The target was a DUF86 domain-containing protein from Archaea.

Target sequence: MSERSISMYLADMLEAVDRICDYTSEMKYSSFSENDMVVDAVLRNLEVLGEAARYVPSETRNKYAEIPWTSLVGLRNIVIHHYHGVDLENIWQIARKDLPPLRKILKAALAEQE

Starting antibody Fv, with heavy (HC) and light (LC) variable domains each numbered sequentially: VH: QVQLVQSGAEVKKPGASVKVSCRASGYTLTRSLLHWVRQAPGQGLEWMGWSNLKRGLINYTQKFQGRVTLTTDTSINTAYMELSRLRPDDTAVYYCARLVILRGGTSVIDPWGQGTLVTVSS VL: QSVLTQPPSASGSPGQSVTISCTGTSNIVAYGDFISWYQHHPGKAPKLMIYENSKRHSGVPDRFSGSKSGNTASLTVSGLQAEDEADYYCNSVGFTNRWVFGGGTKLTVL

The two are predicted to dock like this:
Amino acid sequence: MSERSISMYLADMLEAVDRICDYTSEMKYSSFSENDMVVDAVLRNLEVLGEAARYVPSETRNKYAEIPWTSLVGLRNIVIHHYHGVDLENIWQIARKDLPPLRKILKAALAEQE
Amino acid sequence: QVQLVQSGAEVKKPGASVKVSCRASGYTLTRSLLHWVRQAPGQGLEWMGWSNLKRGLINYTQKFQGRVTLTTDTSINTAYMELSRLRPDDTAVYYCARLVILRGGTSVIDPWGQGTLVTVSS
Amino acid sequence: QSVLTQPPSASGSPGQSVTISCTGTSNIVAYGDFISWYQHHPGKAPKLMIYENSKRHSGVPDRFSGSKSGNTASLTVSGLQAEDEADYYCNSVGFTNRWVFGGGTKLTVL
């Protein structure tokens, strides 16, 4: 896989994180859980994030092992079980607590690749 | 093929420090994260944290933050973990272990060192 | 941070099957966490057995199998042998790249 392709996947991951953070930035959980459009948008971008992470080769993942690759790859399972079995409180925790710190890590990795 | 070999058992007094070595063979130590895990007598495995030795990044539980100092000697492919201000409840077997990303993208801990017994008693 | 709960002990006779459970909170195991299993003989290095819920690590006999359903991951050891007597730990990692082990299960071969 070329360095350019790796940079594209890292950029896709960063963009997905940025979008999720932006979509939820001025909400409470109660507002989030009642807003099907925002929930769907967040879940879509979680799918994009997990899918982009899956295409990054293991050599690159080992180089940036501080990125939580296992958890990111697992996002696909969360999205697959979404429509009636997803715990929205868990999705909210991912969006508001887990992903914001990842932004800084992804920016650093992308800058090194470029 | 890939191995981690640790230094021998240590006996320390409360308030002292201990320095455990972890020598890698079959891979370059600074190319992956290094975990530290311990097991106190009669207890399960307790994850202490990991370090990215190349980038100087650390991620340790709050219990160990500020007590763990990591150094490396790249000429002999060896990491050193120093745990300071020892207490009797730091008595445990300490393991170093490599983080590796397997095919399919999951991170696992493999291989592990053989362990280093540290006994803290007065 | 999630807690992984295992029974403290399990036992079986040679040739039997034993299943060890690993149960997490609803927002850890059920929602995309990958569970790994480690075998630990006292005095030796722990060994990776299963990763990604059900994949055997290289060199692990196929009598070791893993699965996950809902909040519970399971390690099954079939055709028990004396050498299988060990401690078994489940393990997961979260988005903050922090790792947690279950409390461990002591497997006794009778």
């Amino acid at each position: 896989m070329s360095e350019r392709s790796i940079s594209m996947y890292l950029a896709d991951m960063l963009e997905a994180v940025d979008r999720i953070c932006d979509y939820t930035s001025e909400m409470k959980y109660s507002s989030f859980s009642e807003n099907d459009m925002v929930v769907d948008a967040v879940l879509r971008n979680l799918e994009v994030l997990g899918e982009a992470a899956r295409y990054v080769p293991s050599e690159t993942r080992n180089k940036y092992a501080e990125i939580p690759w296992t958890s990111l790859v697992g996002l696909r399972n969360i999205v697959i079980h979404h429509y009636h079995g997803v715990d929205l409180e868990n999705i909210w925790q991912i969006a508001r607590k887990d992903l914001p710190p990842l932004r800084k890590i992804l920016k650093a990795a992308l800058a090194e690749q470029e | 093929q890939v191995q981690l070999v640790q230094s021998g058992a240590e006996v320390k007094k409360p308030g002292a420090s201990v320095k455990v070595s972890c020598r890698a063979s079959g891979y370059t130590l600074t190319r992956s994260l290094l975990h530290w895990v311990r097991q106190a007598p009669g207890q399960g495995l307790e994850w202490m944290g990991w370090s990215n030795l190349k980038r100087g990044l650390i991620n340790y539980t709050q219990k160990f933050q500020g007590r763990v100092t990591l150094t490396t000697d790249t000429s002999i492919n060896t990491a050193y973990m120093e745990l300071s201000r020892l207490r009797p409840d730091d008595t445990a077997v300490y393991y170093c272990a490599r983080l590796v990303i397997l095919r399919g993208g999951t991170s696992v801990i493999d291989p592990w060192g053989q362990g280093t017994l540290v006994t803290v008693s007065s | 941070q999630s807690v992984l709960t295992q029974p403290p002990s399990a036992s079986g006779s040679p040739g039997q099957s034993v299943t060890i459970s690993c149960t997490g909170t609803s927002n850890i195991v059920a929602y995309g966490d990958f569970i790994s299993w480690y075998q630990h003989h006292p005095g030796k290095a722990p060994k990776l057995m299963i990763y990604e819920n059900s994949k055997r690590h290289s060199g692990v006999p196929d009598r070791f199998s893993g699965s996950k359903s809902g909040n519970t991951a399971s390690l099954t050891v079939s055709g028990l042998q004396a050498e299988d007597e060990a401690d078994y730990y489940c393990n997961s990692v979260g988005f903050t790249n922090r790792w947690v082990f279950g409390g461990g299960t002591k497997l006794t071969v009778l």

However plausible they seem, the structures and binding effects described here were computed, and none was measured.

The first design combined LC Gly94Thr with LC Phe95Ile and was predicted to leave binding essentially unchanged. Both positions lay in CDR-L3. LC Phe95 had rested against the target's Ser71, Leu72, Leu75, Ile94 and Asp98, with a backbone hydrogen bond to Ser71. The smaller isoleucine gave up that bond and no longer reached Leu75 or Ile94, while LC Thr94 kept the backbone bond that glycine had made to Ser71. New packing of LC Thr96 on target Asp98 and HC Ile101 on target Ser58 may have offset the losses. The starting sequence remained the incumbent.

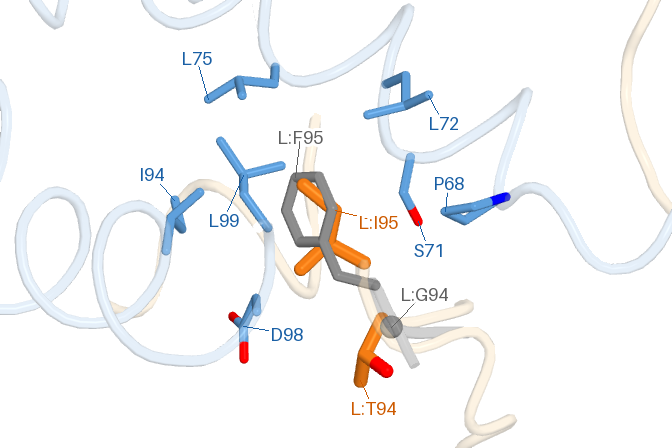
LC Phe95Ile and LC Gly94Thr near target Ser71, Leu72, Leu75, Ile94 and Asp98, with old side chains in gray, new ones in orange and target residues in blue. Dashes in these pictures mark polar contacts in a single prediction; the text follows the consensus of the predictions, so the two can differ.

LC Asn97Tyr, also in CDR-L3, was predicted to diminish binding sharply. The asparagine had hydrogen-bonded to the backbone of Ala65 and Glu66 in a target loop and packed on Pro68. With tyrosine, no reliable bound structure emerged. A compact amide is well suited to pairing with exposed main chain, and a long aromatic ring probably could not reproduce that geometry. The replacement was dropped.

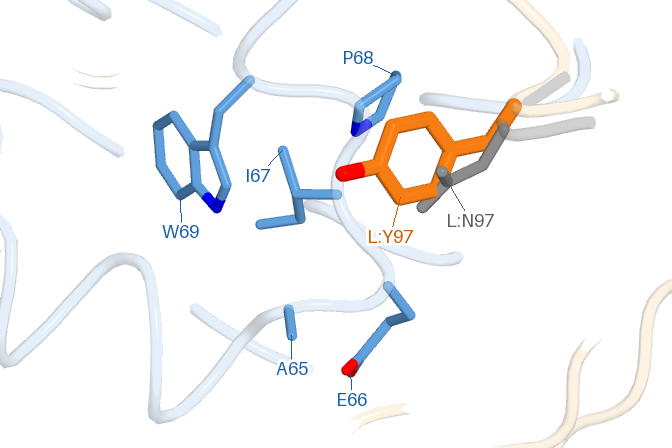
LC Asn97Tyr beside the target stretch from Ala65 to Trp69.

Pairing HC Leu33Arg with HC Leu102Phe was computed to be highly unfavorable. HC Leu33, in CDR-H1, had leaned on target Ala65, whereas HC Leu102, in CDR-H3, had made no consistent contact. The variant could not be placed on the target with confidence. Bringing a charged group into a small nonpolar contact may have been costly, but the phenylalanine could also have disturbed CDR-H3. Neither was kept.

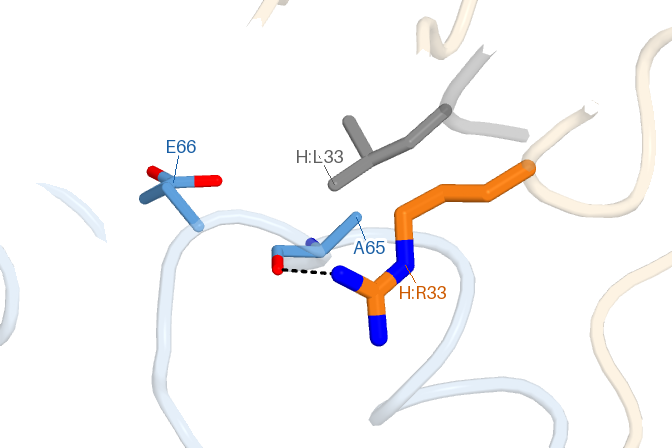
HC Leu33Arg with target Ala65 and Glu66.

The next design, HC Ile101Val with LC Phe95Trp, had no appreciable predicted effect on binding. In CDR-H3, valine preserved isoleucine's packing on target Arg61 and Asn62 and its backbone bond to Asn62, and added contact with Trp69. The tryptophan retained the phenylalanine's contacts and extended to target Leu99. Meanwhile, backbone bonds from HC Gly105 to target Arg61 and from LC Val93 to target Ser71 disappeared. Gains and losses seemed to cancel, and the incumbent stood.

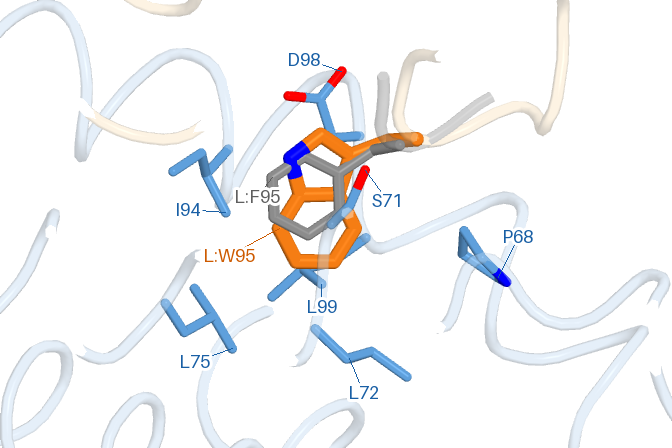
LC Phe95Trp among target Pro68, Ser71, Leu72, Leu75, Ile94, Asp98 and Leu99.

In CDR-L1, LC Ser26Gly and LC Asn27His were together computed to be neutral. The serine had only grazed target Asp87, and glycine made no lasting contact. Histidine packed on target Asn90 just as asparagine had. This edge of the interface appeared tolerant of these replacements, but they offered no advantage and were not carried forward.

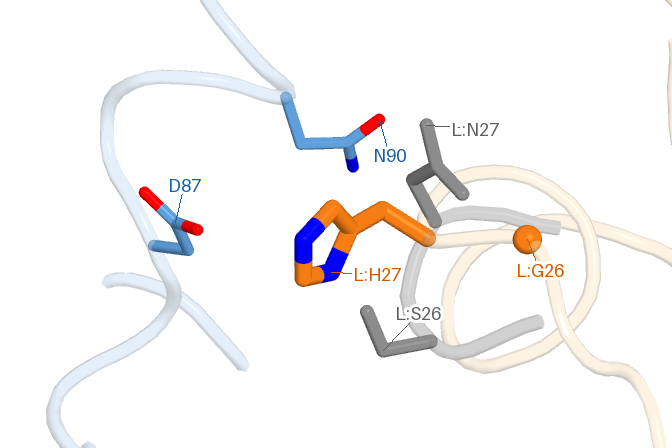
LC Asn27His and LC Ser26Gly opposite target Asp87 and Asn90.

HC Leu33Val, made alone, was predicted to diminish binding. Where leucine had packed on target Ala65, the valine variant yielded no trustworthy pose. Valine is shorter and branches closer to the backbone, so it may have failed to reach the target loop. Being hydrophobic was apparently not enough here, and leucine stayed.

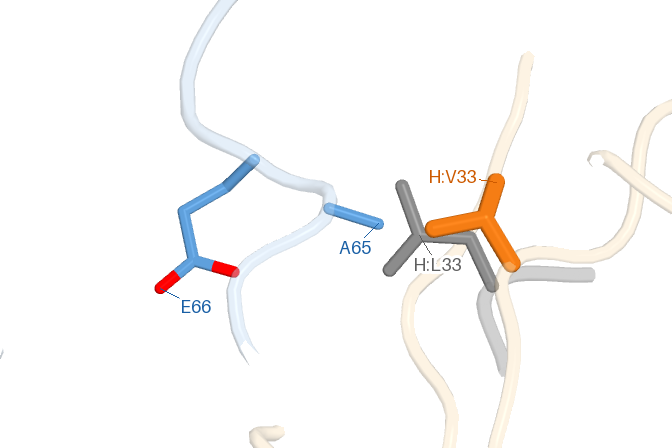
HC Leu33Val facing target Ala65 and Glu66.

Combining HC Ile101Val with HC Arg103Glu was predicted to boost binding greatly. The valine again added target Trp69 to its contacts with Arg61 and Asn62. HC Arg103 had found no stable partner, but glutamate hydrogen-bonded to target Ser58, and elsewhere LC Tyr31 gained packing on target His81. Exchanging a positive charge for a negative one near the target's Arg61 plausibly improved the local electrostatics. The valine's earlier appearance in a neutral design pointed toward the glutamate, although neither replacement was tested alone. This design became the incumbent.

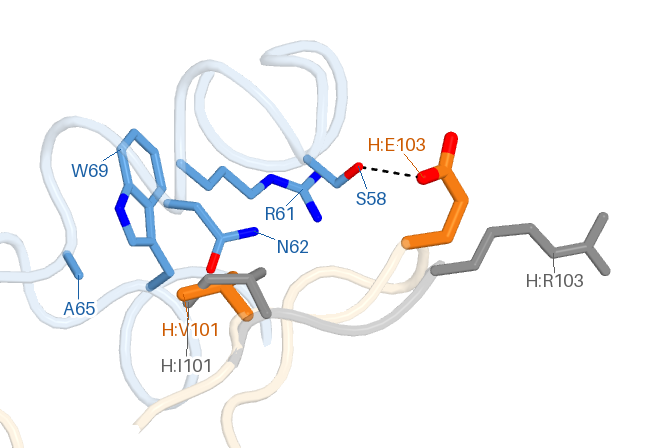
HC Ile101Val and HC Arg103Glu with target Ser58, Arg61, Asn62, Ala65 and Trp69.

On that background, LC Tyr31Trp plus LC Val93Ile was computed to be strongly unfavorable. The CDR-L1 tyrosine had packed on target His81, whereas tryptophan merely brushed that residue and others nearby, including Ile78, Val86 and Asn90. In CDR-L3, isoleucine kept valine's backbone bond to target Ser71 but lost its packing on Thr70. HC Thr106 also lost contact with target Thr70, LC Phe34 with Gly74, and LC Asn27 no longer bonded to Asp87. The added bulk at either position may have unseated neighboring contacts, and both replacements were discarded.

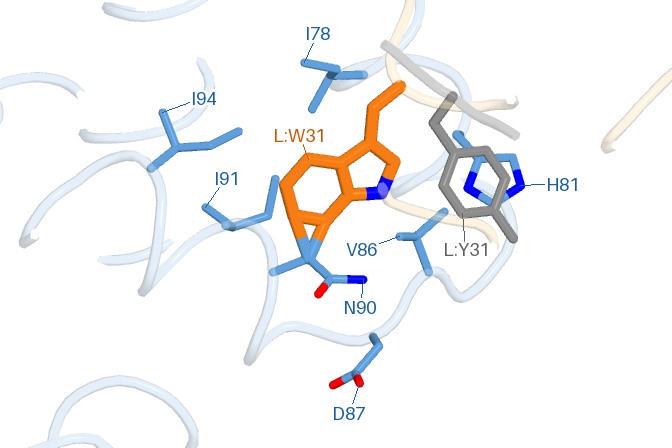
LC Tyr31Trp near target Ile78, His81, Val86, Asp87 and Asn90.

A large drop in binding was predicted for HC Val100Leu with LC Val93Ser. HC position 100, in CDR-H3, only skimmed target Asn62 with either residue. The visible change was at LC position 93, where serine lost both the packing on target Thr70 and the backbone bond to Ser71. The bond from LC Asn27 to target Asp87 vanished too. Since both a larger and a smaller residue had now lost the Thr70 contact, valine seemed the best fit, though each alternative had come with another replacement. The incumbent was retained.

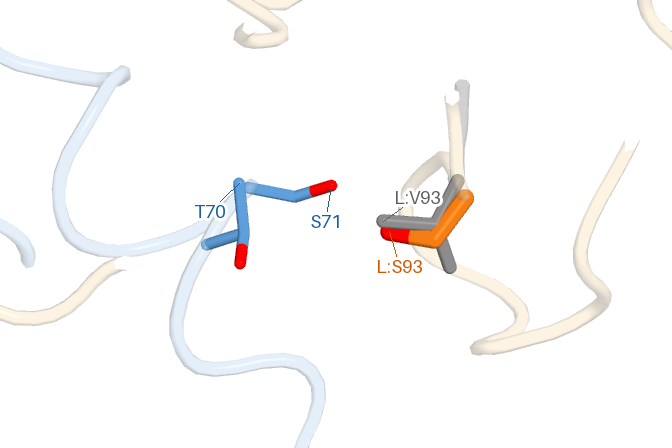
LC Val93Ser next to target Thr70 and Ser71.

LC Ile28Glu together with LC Asn97Trp was predicted to diminish binding severely. The CDR-L1 isoleucine had packed on target Asn90, and the asparagine had bonded to the backbone of target Ala65 and Glu66. No dependable complex was obtained for the variant. The result echoed LC Asn97Tyr and suggested again that an aromatic ring did not suit that site, although a new negative charge near target Asp87 may have contributed. Neither replacement was adopted.

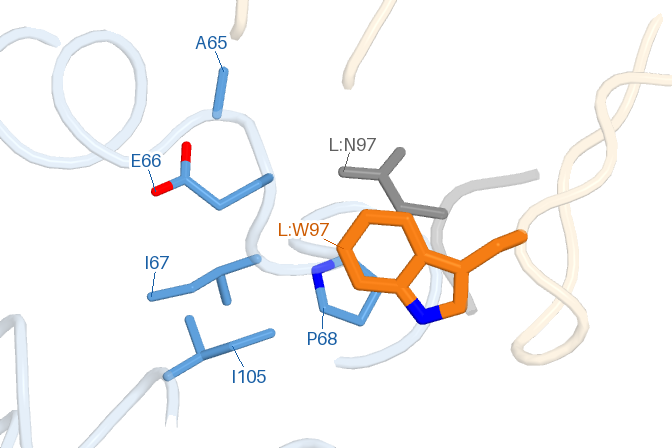
LC Asn97Trp against the target segment from Ala65 to Pro68, with target Ile105.

The single replacement HC Ser107Ala, in CDR-H3, was computed to be favorable. Serine had hydrogen-bonded to target Thr70 through both its backbone and its hydroxyl. Alanine kept only the backbone bond, and LC Val93 lost its backbone bond to target Ser71, so the contacts did not explain the gain. One possibility was that the hydroxyl's bond did not repay the cost of removing it from water. The alanine joined the incumbent.

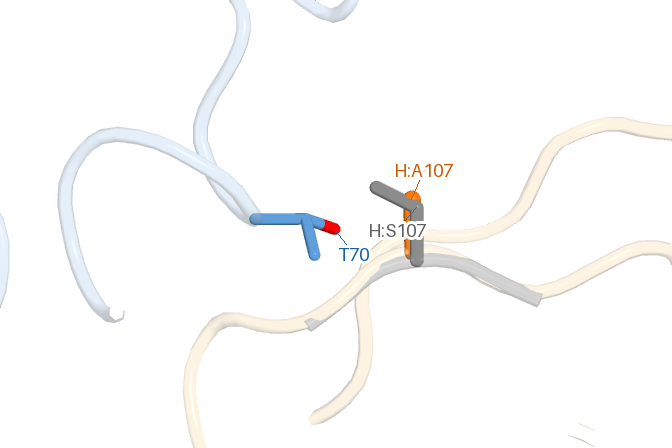
HC Ser107Ala at target Thr70.

HC Thr106Ser with LC Gly94Phe was predicted to diminish binding substantially. Without threonine's methyl group, HC position 106 went from packing on target Thr70 to only glancing contact with it and Arg61. LC Phe94 kept the backbone bond to target Ser71, but its ring found nothing to pack on, and neighboring LC Phe95 lost its own bond to Ser71. Threonine had been accommodated at LC position 94 earlier, so any difficulty there probably came from the ring's size rather than a strict need for glycine. The pair was set aside.

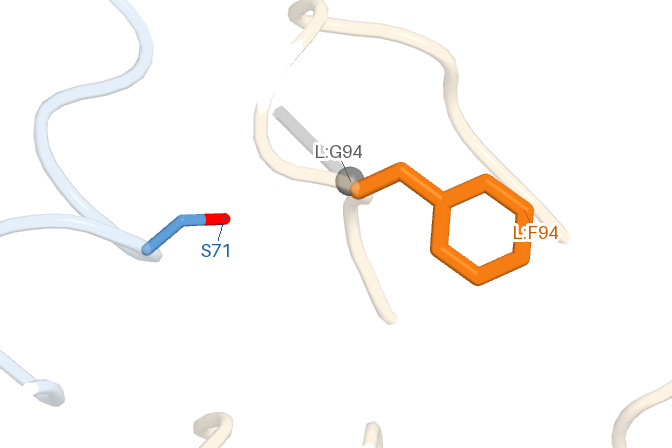
LC Gly94Phe alongside target Ser71.

HC Leu33Tyr combined with LC Phe95Trp was predicted to boost binding. Leucine had touched only target Ala65. Tyrosine packed on Lys63, Ala65 and Glu66, and hydrogen-bonded to Glu66 and to the backbone of Lys63 and Ala65. It seemed to supply the reach that valine lacked, with an uncharged polar tip unlike arginine's. The tryptophan added target Pro68 and Leu72 to the incumbent phenylalanine's contacts. In exchange, HC Asn52 lost its bond to target Glu66 and LC Asn97 its packing on Pro68. Both replacements entered the incumbent, and the credit could not be divided between them.

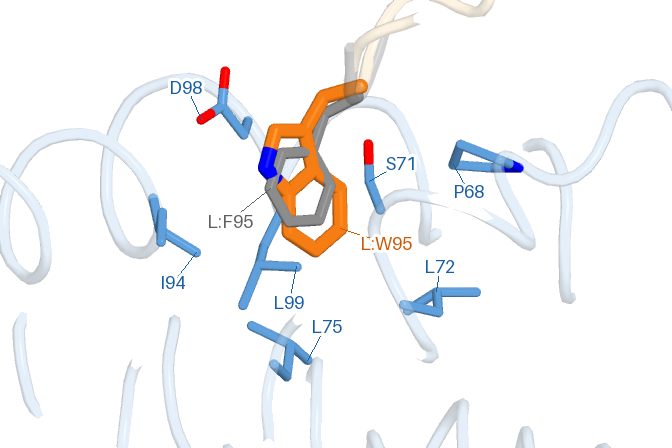
LC Phe95Trp with target Pro68, Ser71, Leu72, Leu75, Ile94, Asp98 and Leu99.

The reversions HC Tyr33Leu and HC Ala107Ser were together computed to be unfavorable. Leucine fell back to contact with target Ala65 alone, although HC Asn52 recovered its bond to target Glu66. Serine made only the backbone bond to target Thr70 that alanine had already provided. The result was consistent with a useful role for the tyrosine but did not isolate it, because alanine had already been favored over serine. The incumbent was left unchanged.

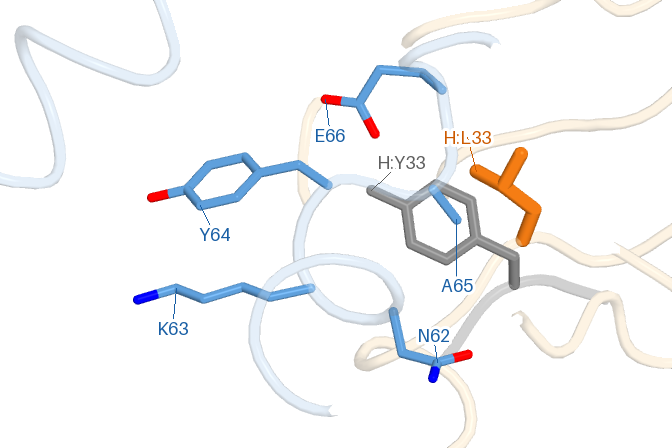
HC Tyr33Leu along the target stretch from Asn62 to Glu66.

The best design overall carried HC Leu33Tyr, HC Ile101Val, HC Arg103Glu, HC Ser107Ala and LC Phe95Trp. It was predicted to bind far better than the starting antibody, through a confidently modelled interface.

Final sequence: VH: QVQLVQSGAEVKKPGASVKVSCRASGYTLTRSYLHWVRQAPGQGLEWMGWSNLKRGLINYTQKFQGRVTLTTDTSINTAYMELSRLRPDDTAVYYCARLVVLEGGTAVIDPWGQGTLVTVSS VL: QSVLTQPPSASGSPGQSVTISCTGTSNIVAYGDFISWYQHHPGKAPKLMIYENSKRHSGVPDRFSGSKSGNTASLTVSGLQAEDEADYYCNSVGWTNRWVFGGGTKLTVL

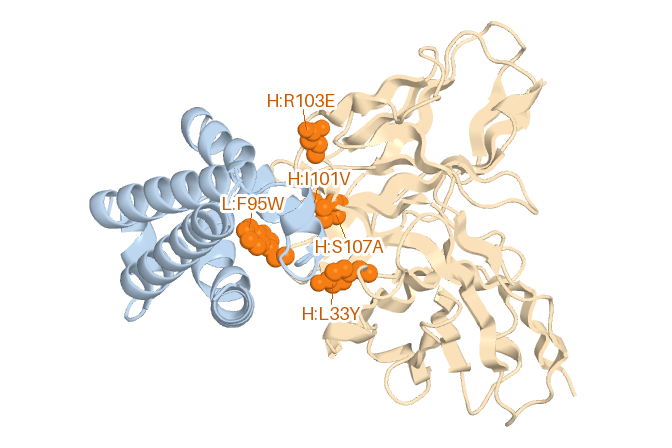
The whole final complex, with the target in pale blue, the binder in pale orange and the side chains that differ from the start as orange spheres.

Around the target's Lys63 to Glu66, the predictions favored side chains that could hydrogen-bond to exposed backbone: a long, uncharged tyrosine at HC 33 and a compact asparagine at LC 97. HC Trp50 and HC Leu57 packed on target Glu66, while HC Arg55 formed salt bridges with Glu66 and Glu112. Near target Ser58, Arg61 and Asn62, the favored pair was valine at HC 101 and glutamate at HC 103, which both bonded through their backbones in the final model.

Target Thr70 was best met by the modestly sized HC Thr106, HC Ala107 and LC Val93, together with LC Phe34. The hydrophobic patch of target Leu72, Leu75, Ile94 and Leu99 was covered most fully by an aromatic residue at LC 95, and LC Tyr31 rested on target His81. The predictions argued most directly against aromatic rings at LC 97 and valine at HC 33. Less certainly, because they came in pairs, they also disfavored arginine at HC 33, large rings at LC 94, tryptophan at LC 31, and replacements that loosened the packing on target Thr70.